# Changing a nanobody against a CARD domain-containing protein

The target is a CARD domain-containing protein from Cyprinidae; the sequence may be one domain of it.

Target sequence: NFEKFGSKTVLKLKQSVILVIRVKMVMPIVDELRSGGMLEWEPYCKIRAADTNQKKMRELYEVLHSGGDKVKSAFYSQLEMQEPCLFRDLGKAP

Starting design, a nanobody (each chain is numbered sequentially): DVQLVESGGGVVQPGGSLRLSCVASGYIYKYDPLGWYRQAPGKEREKVAHIVNERFPLYADSAKGRFTISRDESKNTVYLQMNSLRPEDTAAYYCRALIVREEVIYWGQGTLVTVSS

Every structure and every effect on binding described here is computed by a model, not measured in an experiment.

## Val52→Thr

Val52 sits in the binder's CDR2, where it only grazes Ser73 and Ser77 on a target helix. The starting design is the first running best. Can you please tell me, is the Val52→Thr variant predicted to be better, worse, or the same as the running best for binding the target?

Result: Worse, by the prediction. Thr52 has no reliably modelled position, so its contacts can't be read. A likely reason is that Thr is more polar than Val at a spot that suits a nonpolar side chain. Val52 stays.

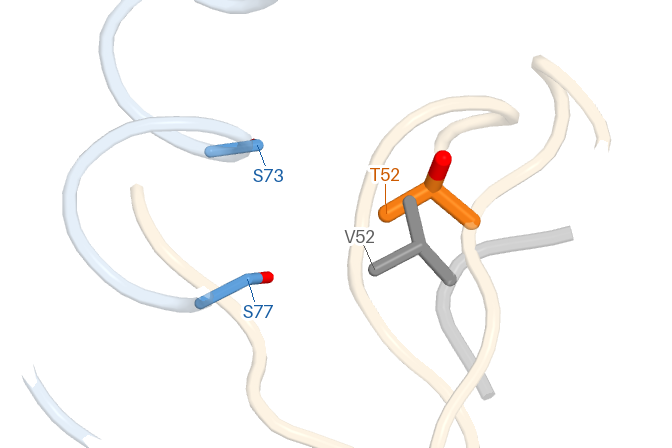
Val52→Thr near target Ser73 and Ser77, with the old side chain gray, the new one orange and the target's residues blue. Dashes in these pictures mark polar contacts in a single prediction; the text follows the consensus of the predictions, so the two can differ.

## Pro33→Leu

Pro33, in CDR1, also lies at the edge of target Ser73 and Ser77, with little contact to either. Does Pro33→Leu bring about stronger predicted binding than that of the running best?

Result: Yes, stronger binding is predicted. Leu33 now rests against target Ser77, and Arg101 in CDR3 gains a salt bridge with target Asp69. Leu's longer nonpolar side chain probably covers more of the helix than Pro does. Leu33 is carried forward.

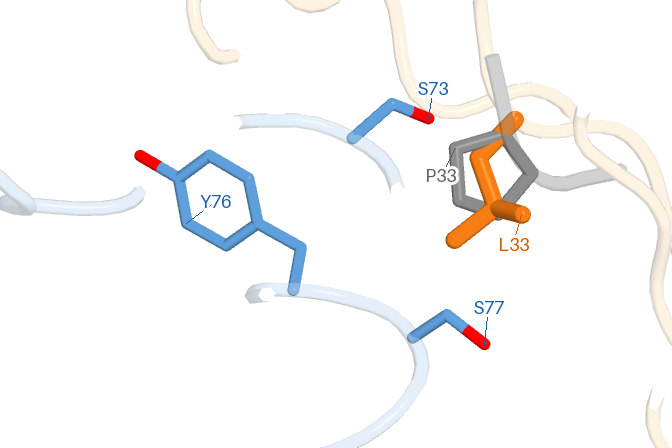
Pro33→Leu near target Ser73, Tyr76 and Ser77.

## Phe56→Tyr with Pro57→Ile

Both residues are in CDR2. Phe56 lies against target Gly36, Met38, Ala74 and Gln78, while Pro57 has no steady contact with the target. Do these changes make this binder a weaker predicted binder of the target?

Result: No, a far stronger one is predicted. Tyr56 keeps to target Met38 and Ala74, adds Ser77, and hydrogen-bonds to Gln78. Ile57 still touches nothing steadily. The new hydrogen bond may help, but the two changes come together, so neither can be credited alone. Both are carried forward.

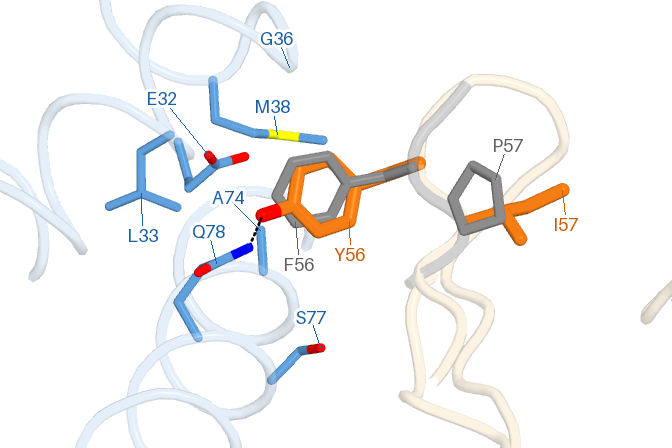
Phe56→Tyr and Pro57→Ile near target Glu32, Leu33, Gly36, Met38, Ala74, Ser77 and Gln78.

## His50→Lys with Val104→His and Tyr106→Arg

His50, in CDR2, hydrogen-bonds to target Ser77. In CDR3, Val104 and Tyr106 both lie against target Lys8. Can you please tell me, is this triple variant predicted to be better, worse, or the same as the running best?

Result: Far worse, as modelled. Lys50 does form a salt bridge with target Glu80 and a hydrogen bond to the backbone of Ser77, and His104 touches Lys8 and Val10. But Arg106 places a positive charge close to positive Lys8, a probable source of repulsion, and the whole binding pose shifts. The changes aren't separated, and none is kept.

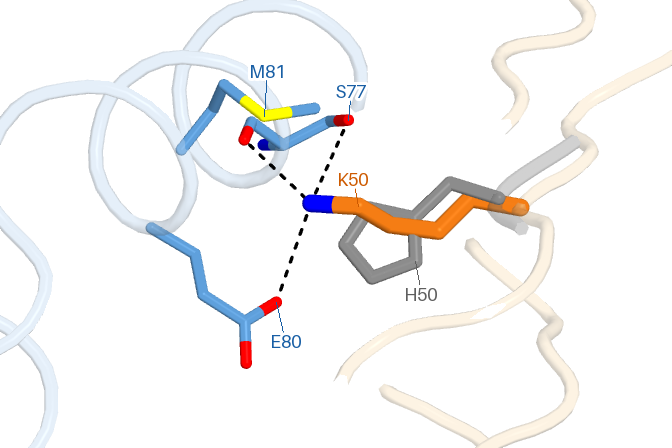
His50→Lys near target Ser77, Glu80 and Met81.

## Leu33→Phe with Tyr56→Phe

Leu33 lies against target Tyr76 and Ser77. Tyr56 covers target Met38, Ala74 and Ser77 and hydrogen-bonds to Gln78. Does this pair of changes bring about stronger predicted binding than that of the running best?

Result: No, binding is predicted to weaken greatly. Phe33 touches target Ser73 and Ser77 but no longer Tyr76, and Phe56 loses all its steady contacts. Phe33 may be too bulky for Leu's place, though the pair can't show which change matters more. The running best stands.

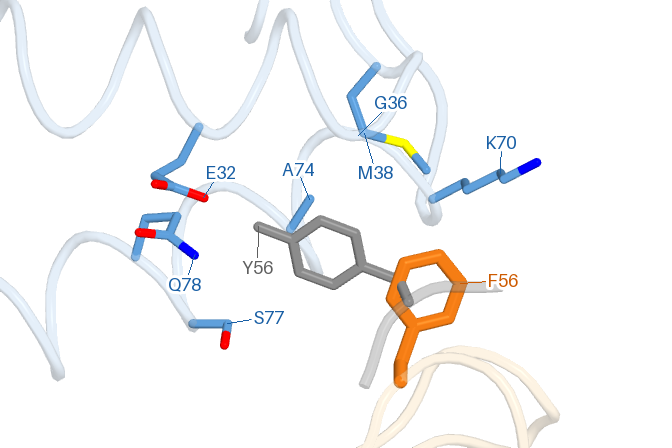
Tyr56→Phe near target Glu32, Gly36, Met38, Lys70, Ala74, Ser77 and Gln78.

## Leu33→Pro with Asn53→Ser and Arg101→Ser

Leu33 again starts against target Tyr76 and Ser77. Asn53, in CDR2, just reaches target Lys70, and Arg101 holds a salt bridge with target Asp69. Do these changes make this binder a weaker predicted binder of the target?

Result: Yes, far weaker by the prediction. Pro33 touches only target Ser73, Ser53 makes glancing contact with Met38 and Lys70, and Ser101 has hardly any contact with Asp69. Ser carries no charge, so losing the salt bridge is a plausible part of the cost, but the three effects are mixed. None is kept.

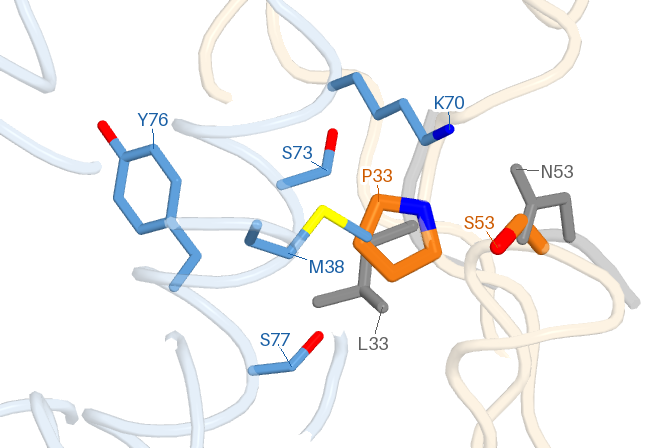
Leu33→Pro and Asn53→Ser near target Met38, Lys70, Ser73, Tyr76 and Ser77.

## Glu103→Arg

Glu103, in CDR3, hydrogen-bonds to target Tyr76, and its backbone pairs with the backbone of target Leu11. Can you please tell me, is the Glu103→Arg variant predicted to be better, worse, or the same as the running best?

Result: Worse, as computed. Arg103 rests against target Leu13, and both hydrogen bonds are gone. Their loss is the likely reason, since the new contact doesn't seem to make up for them. Glu103 stays.

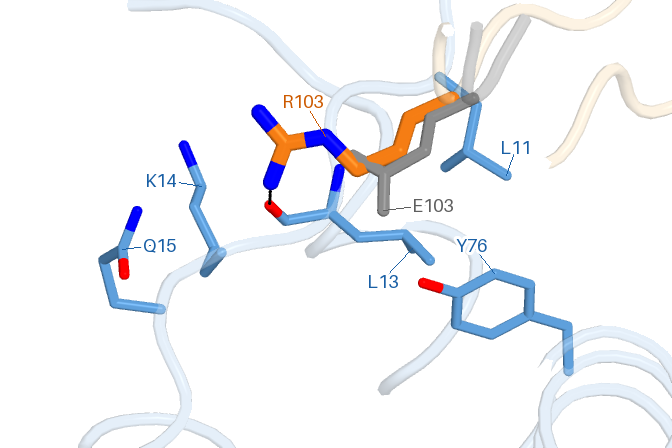
Glu103→Arg near target Leu11, Leu13, Lys14, Gln15 and Tyr76.

## Leu33→Pro with Asn53→Thr and Tyr56→Phe

The binder's Leu33 touches target Tyr76 and Ser77, Asn53 just reaches Lys70, and Tyr56 combines broad contact with its hydrogen bond to Gln78. Does this triple variant bring about stronger predicted binding than that of the running best?

Result: No, binding is predicted to weaken. Pro33 is left with target Ser73, and Thr53 only skims Met38 and Lys70. Phe56 stays well covered, against target Leu33, Gly36, Met38, Ala74 and Gln78, but without the hydrogen bond. The poorer contact at Pro33 may contribute; the set doesn't isolate it. The running best is unchanged.

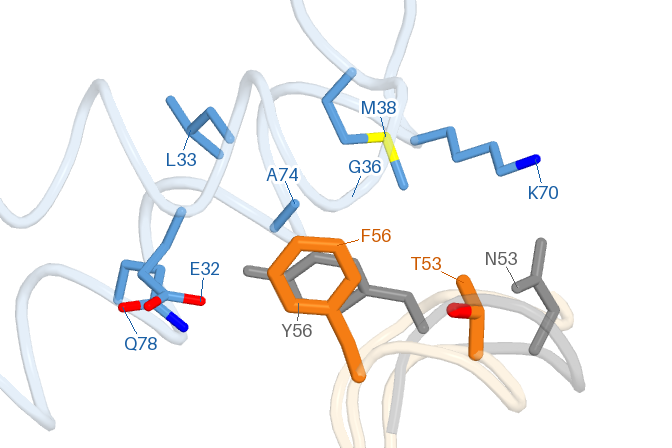
Tyr56→Phe and Asn53→Thr near target Glu32, Leu33, Gly36, Met38, Lys70, Ala74 and Gln78.

## Tyr56→Phe with Leu58→Asn and Val104→Phe

Tyr56 keeps the contacts just described. Leu58, in CDR2, lies against target Met81, and Val104 against Lys8. Do these changes make this binder a weaker predicted binder of the target?

Result: No, predicted binding is about the same. Phe56 loses the hydrogen bond but still covers target Gly36, Met38 and Ala74. Asn58 still meets Met81, and the larger Phe104 adds Val10 to Lys8. Gains and losses may cancel, but the contacts don't settle it. The running best remains as it was.

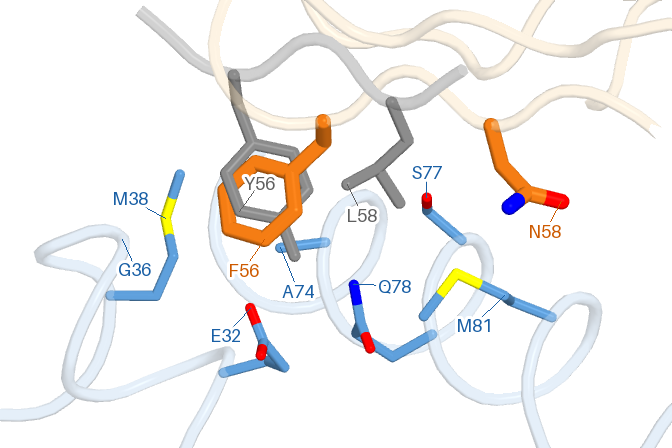
Tyr56→Phe and Leu58→Asn near target Glu32, Gly36, Met38, Ala74, Ser77, Gln78 and Met81.

## Arg96→Tyr

Arg96, in CDR3, forms a salt bridge with target Glu80. Can you please tell me, is the Arg96→Tyr variant predicted to be better, worse, or the same as the running best?

Result: Far worse, by the prediction. Tyr96 has only slight contact with target Glu80. Tyr has no positive charge to pair with that acid, which probably explains much of the loss. Arg96 stays.

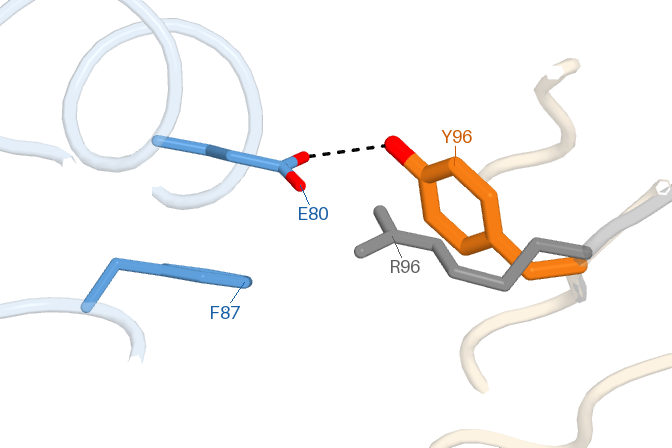
Arg96→Tyr near target Glu80 and Phe87.

## Leu98→Gly with Val104→Met

Both are in CDR3. Leu98 lies against target Leu11 and Tyr76, and Val104 against Lys8. Does this pair of changes bring about stronger predicted binding than that of the running best?

Result: No, binding is predicted to weaken greatly. Met104 gains contact with target Thr9 and Val10 beside Lys8, but Gly98 touches nothing steadily. With no side chain, Gly leaves a nonpolar patch uncovered, the likelier cause, though the pair doesn't prove it. Neither change is kept.

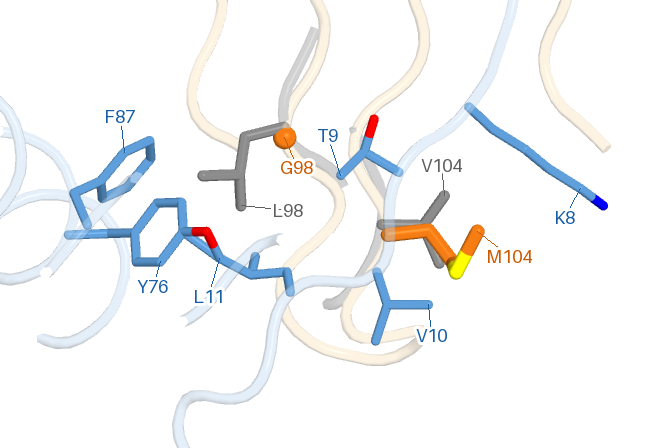
Val104→Met and Leu98→Gly near target Lys8, Thr9, Val10, Leu11, Tyr76 and Phe87.

## Leu33→Pro

Here Leu33, against target Tyr76 and Ser77, is the only residue changed. Does Leu33→Pro make this binder a weaker predicted binder of the target?

Result: Yes, far weaker as modelled. Pro33 touches target Ser73 but neither Tyr76 nor Ser77, and Tyr31 and Arg101 lose contact with Asp69. The smaller side chain probably can't replace Leu's contacts. Because nothing else changes, the loss belongs to this position. Leu33 stays.

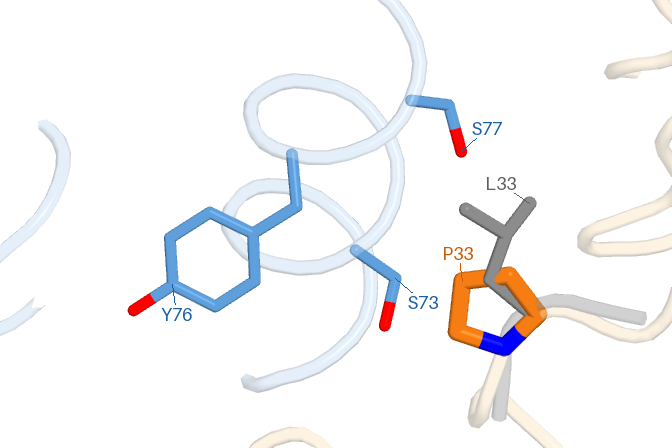
Leu33→Pro near target Ser73, Tyr76 and Ser77.

## Leu33→Ser with Tyr56→His and Glu103→Val

These changes reach all three CDRs: Leu33 against target Tyr76 and Ser77, Tyr56 over Met38, Ala74 and Ser77 with its bond to Gln78, and Glu103 bonded to Leu11 and Tyr76. Can you please tell me, is this variant predicted to be better, worse, or the same as the running best?

Result: Far worse, as predicted. The model settles on no dependable placement for the variant, so there are no new contacts to explain the loss or divide it among the changes. The running best stands.

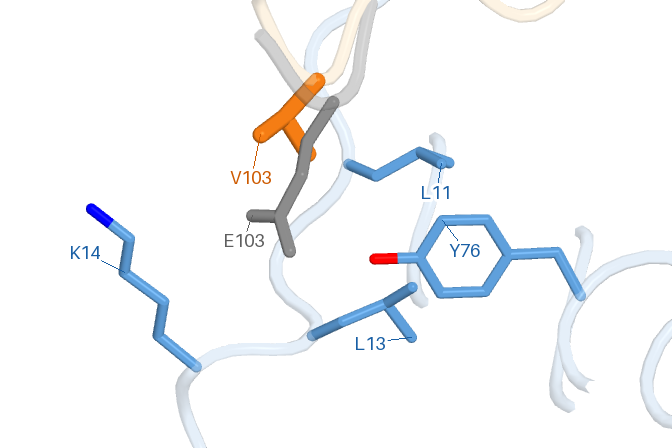
Glu103→Val, laid onto the earlier design's pose, near target Leu11, Leu13, Lys14 and Tyr76.

## Val52→Ile with Leu58→Ile and Glu102→Leu

Val52 touches target Ser73, and Leu58 touches Met81. Glu102, in CDR3, has no steady contact with the target. Does this triple variant bring about stronger predicted binding than that of the running best?

Result: Yes, stronger binding is predicted. Ile52 reaches target Ala74 as well as Ser73, Ile58 keeps Met81, and Leu102 still touches nothing steadily. The slightly larger nonpolar Ile52 may help, but the three aren't separated. All are carried forward.

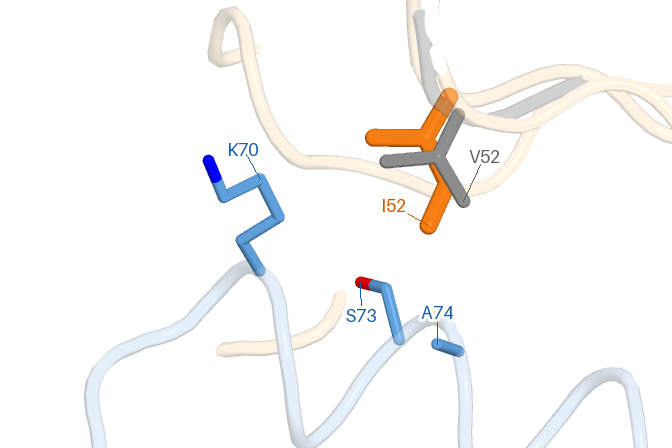
Val52→Ile near target Lys70, Ser73 and Ala74.

## Tyr31→Pro with Ile105→Glu

Tyr31, in CDR1, lies against target Asp69 and Lys70, and its backbone hydrogen-bonds to Ser73. Ile105, in CDR3, covers Leu11 and Phe87 while its backbone pairs with that of Thr9. Do these changes make this binder a weaker predicted binder of the target?

Result: Yes, far weaker by the prediction. No trustworthy placement emerges, so the new contacts are unknown. A charged Glu is probably a poor match for nonpolar Leu11 and Phe87, but the share due to Pro31 is unclear. Neither change is kept.

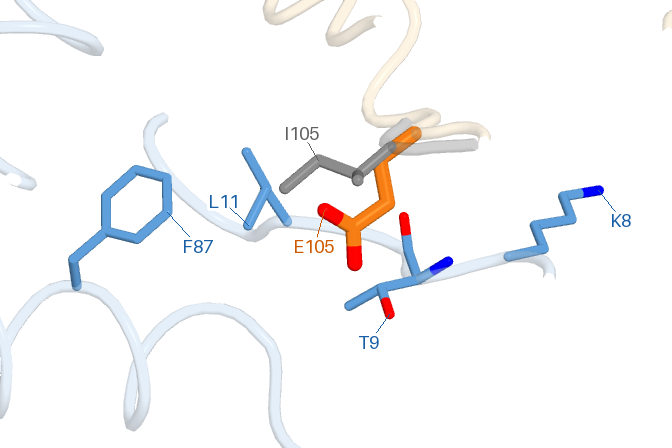
Ile105→Glu, laid onto the earlier design's pose, near target Lys8, Thr9, Leu11 and Phe87.

## Tyr29→Phe with Tyr31→His and Tyr56→Asn

Tyr29, in CDR1, touches target Asp69. Tyr31 holds Asp69, Lys70 and Ser73, and Tyr56 covers Met38, Ala74 and Ser77, with hydrogen bonds to Ser77 and Gln78. Can you please tell me, is this variant predicted to be better, worse, or the same as the running best?

Result: Worse, as computed. His31 keeps its predecessor's contacts, but Phe29 loses Asp69 and Asn56 retains only Met38. Asn is smaller and lacks an aromatic ring, which may explain the thinner contact at 56. The three effects remain mixed, and the running best stays.

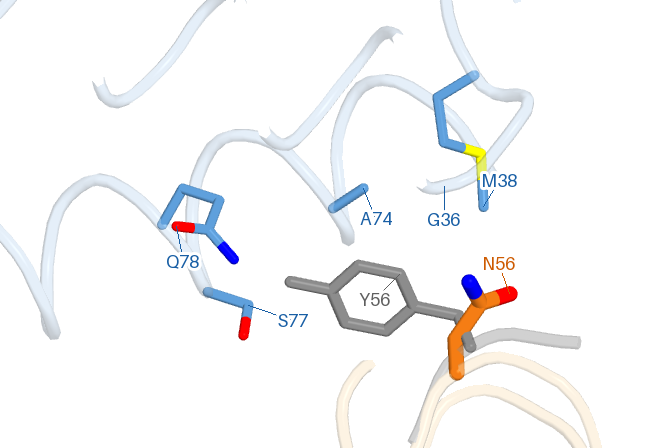
Tyr56→Asn near target Gly36, Met38, Ala74, Ser77 and Gln78.

## The final design

The overall best is the starting design with Pro33→Leu, Val52→Ile, Phe56→Tyr, Pro57→Ile, Leu58→Ile and Glu102→Leu. It is predicted to bind far better than the start.

Final sequence: DVQLVESGGGVVQPGGSLRLSCVASGYIYKYDLLGWYRQAPGKEREKVAHIINERYIIYADSAKGRFTISRDESKNTVYLQMNSLRPEDTAAYYCRALIVRLEVIYWGQGTLVTVSS

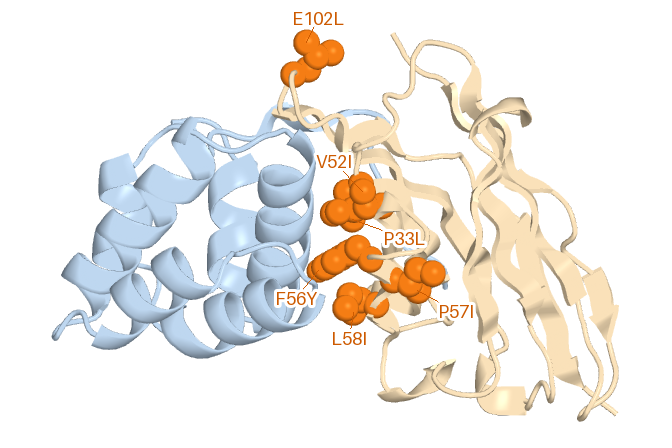
The whole final complex, with the target pale blue, the binder pale orange and the side chains that differ from the start as orange spheres.

## What does this target want from a binder?

The predictions favor nonpolar side chains where the binder meets the target helix around Ser73 to Ser77. Leu suits position 33: Pro alone is far worse there, and Phe and Ser appear only in losing sets. At 52, Thr alone is worse, while Ile belongs to a winning set. Position 56 seems to want an aromatic ring. Tyr is in the final design, and Phe holds level in one combination, so the hydroxyl isn't clearly essential.

Charge should match the target's. Arg96 facing target Glu80 has the clearest support, and Arg101 facing Asp69 looks useful but is never tested alone. Glu103 is favored over Arg for its hydrogen bonds. A positive charge beside target Lys8 is best avoided, though Arg106 is seen only in a mixed set.

In CDR3, Leu98 and Ile105 cover nonpolar target surface around Leu11. Gly at 98 and Glu at 105 both look unwise, again with other changes present. Position 104 seems more tolerant, since Phe there is part of a set that holds level. Ile57 and Leu102 make no steady contact, so what they contribute remains unknown.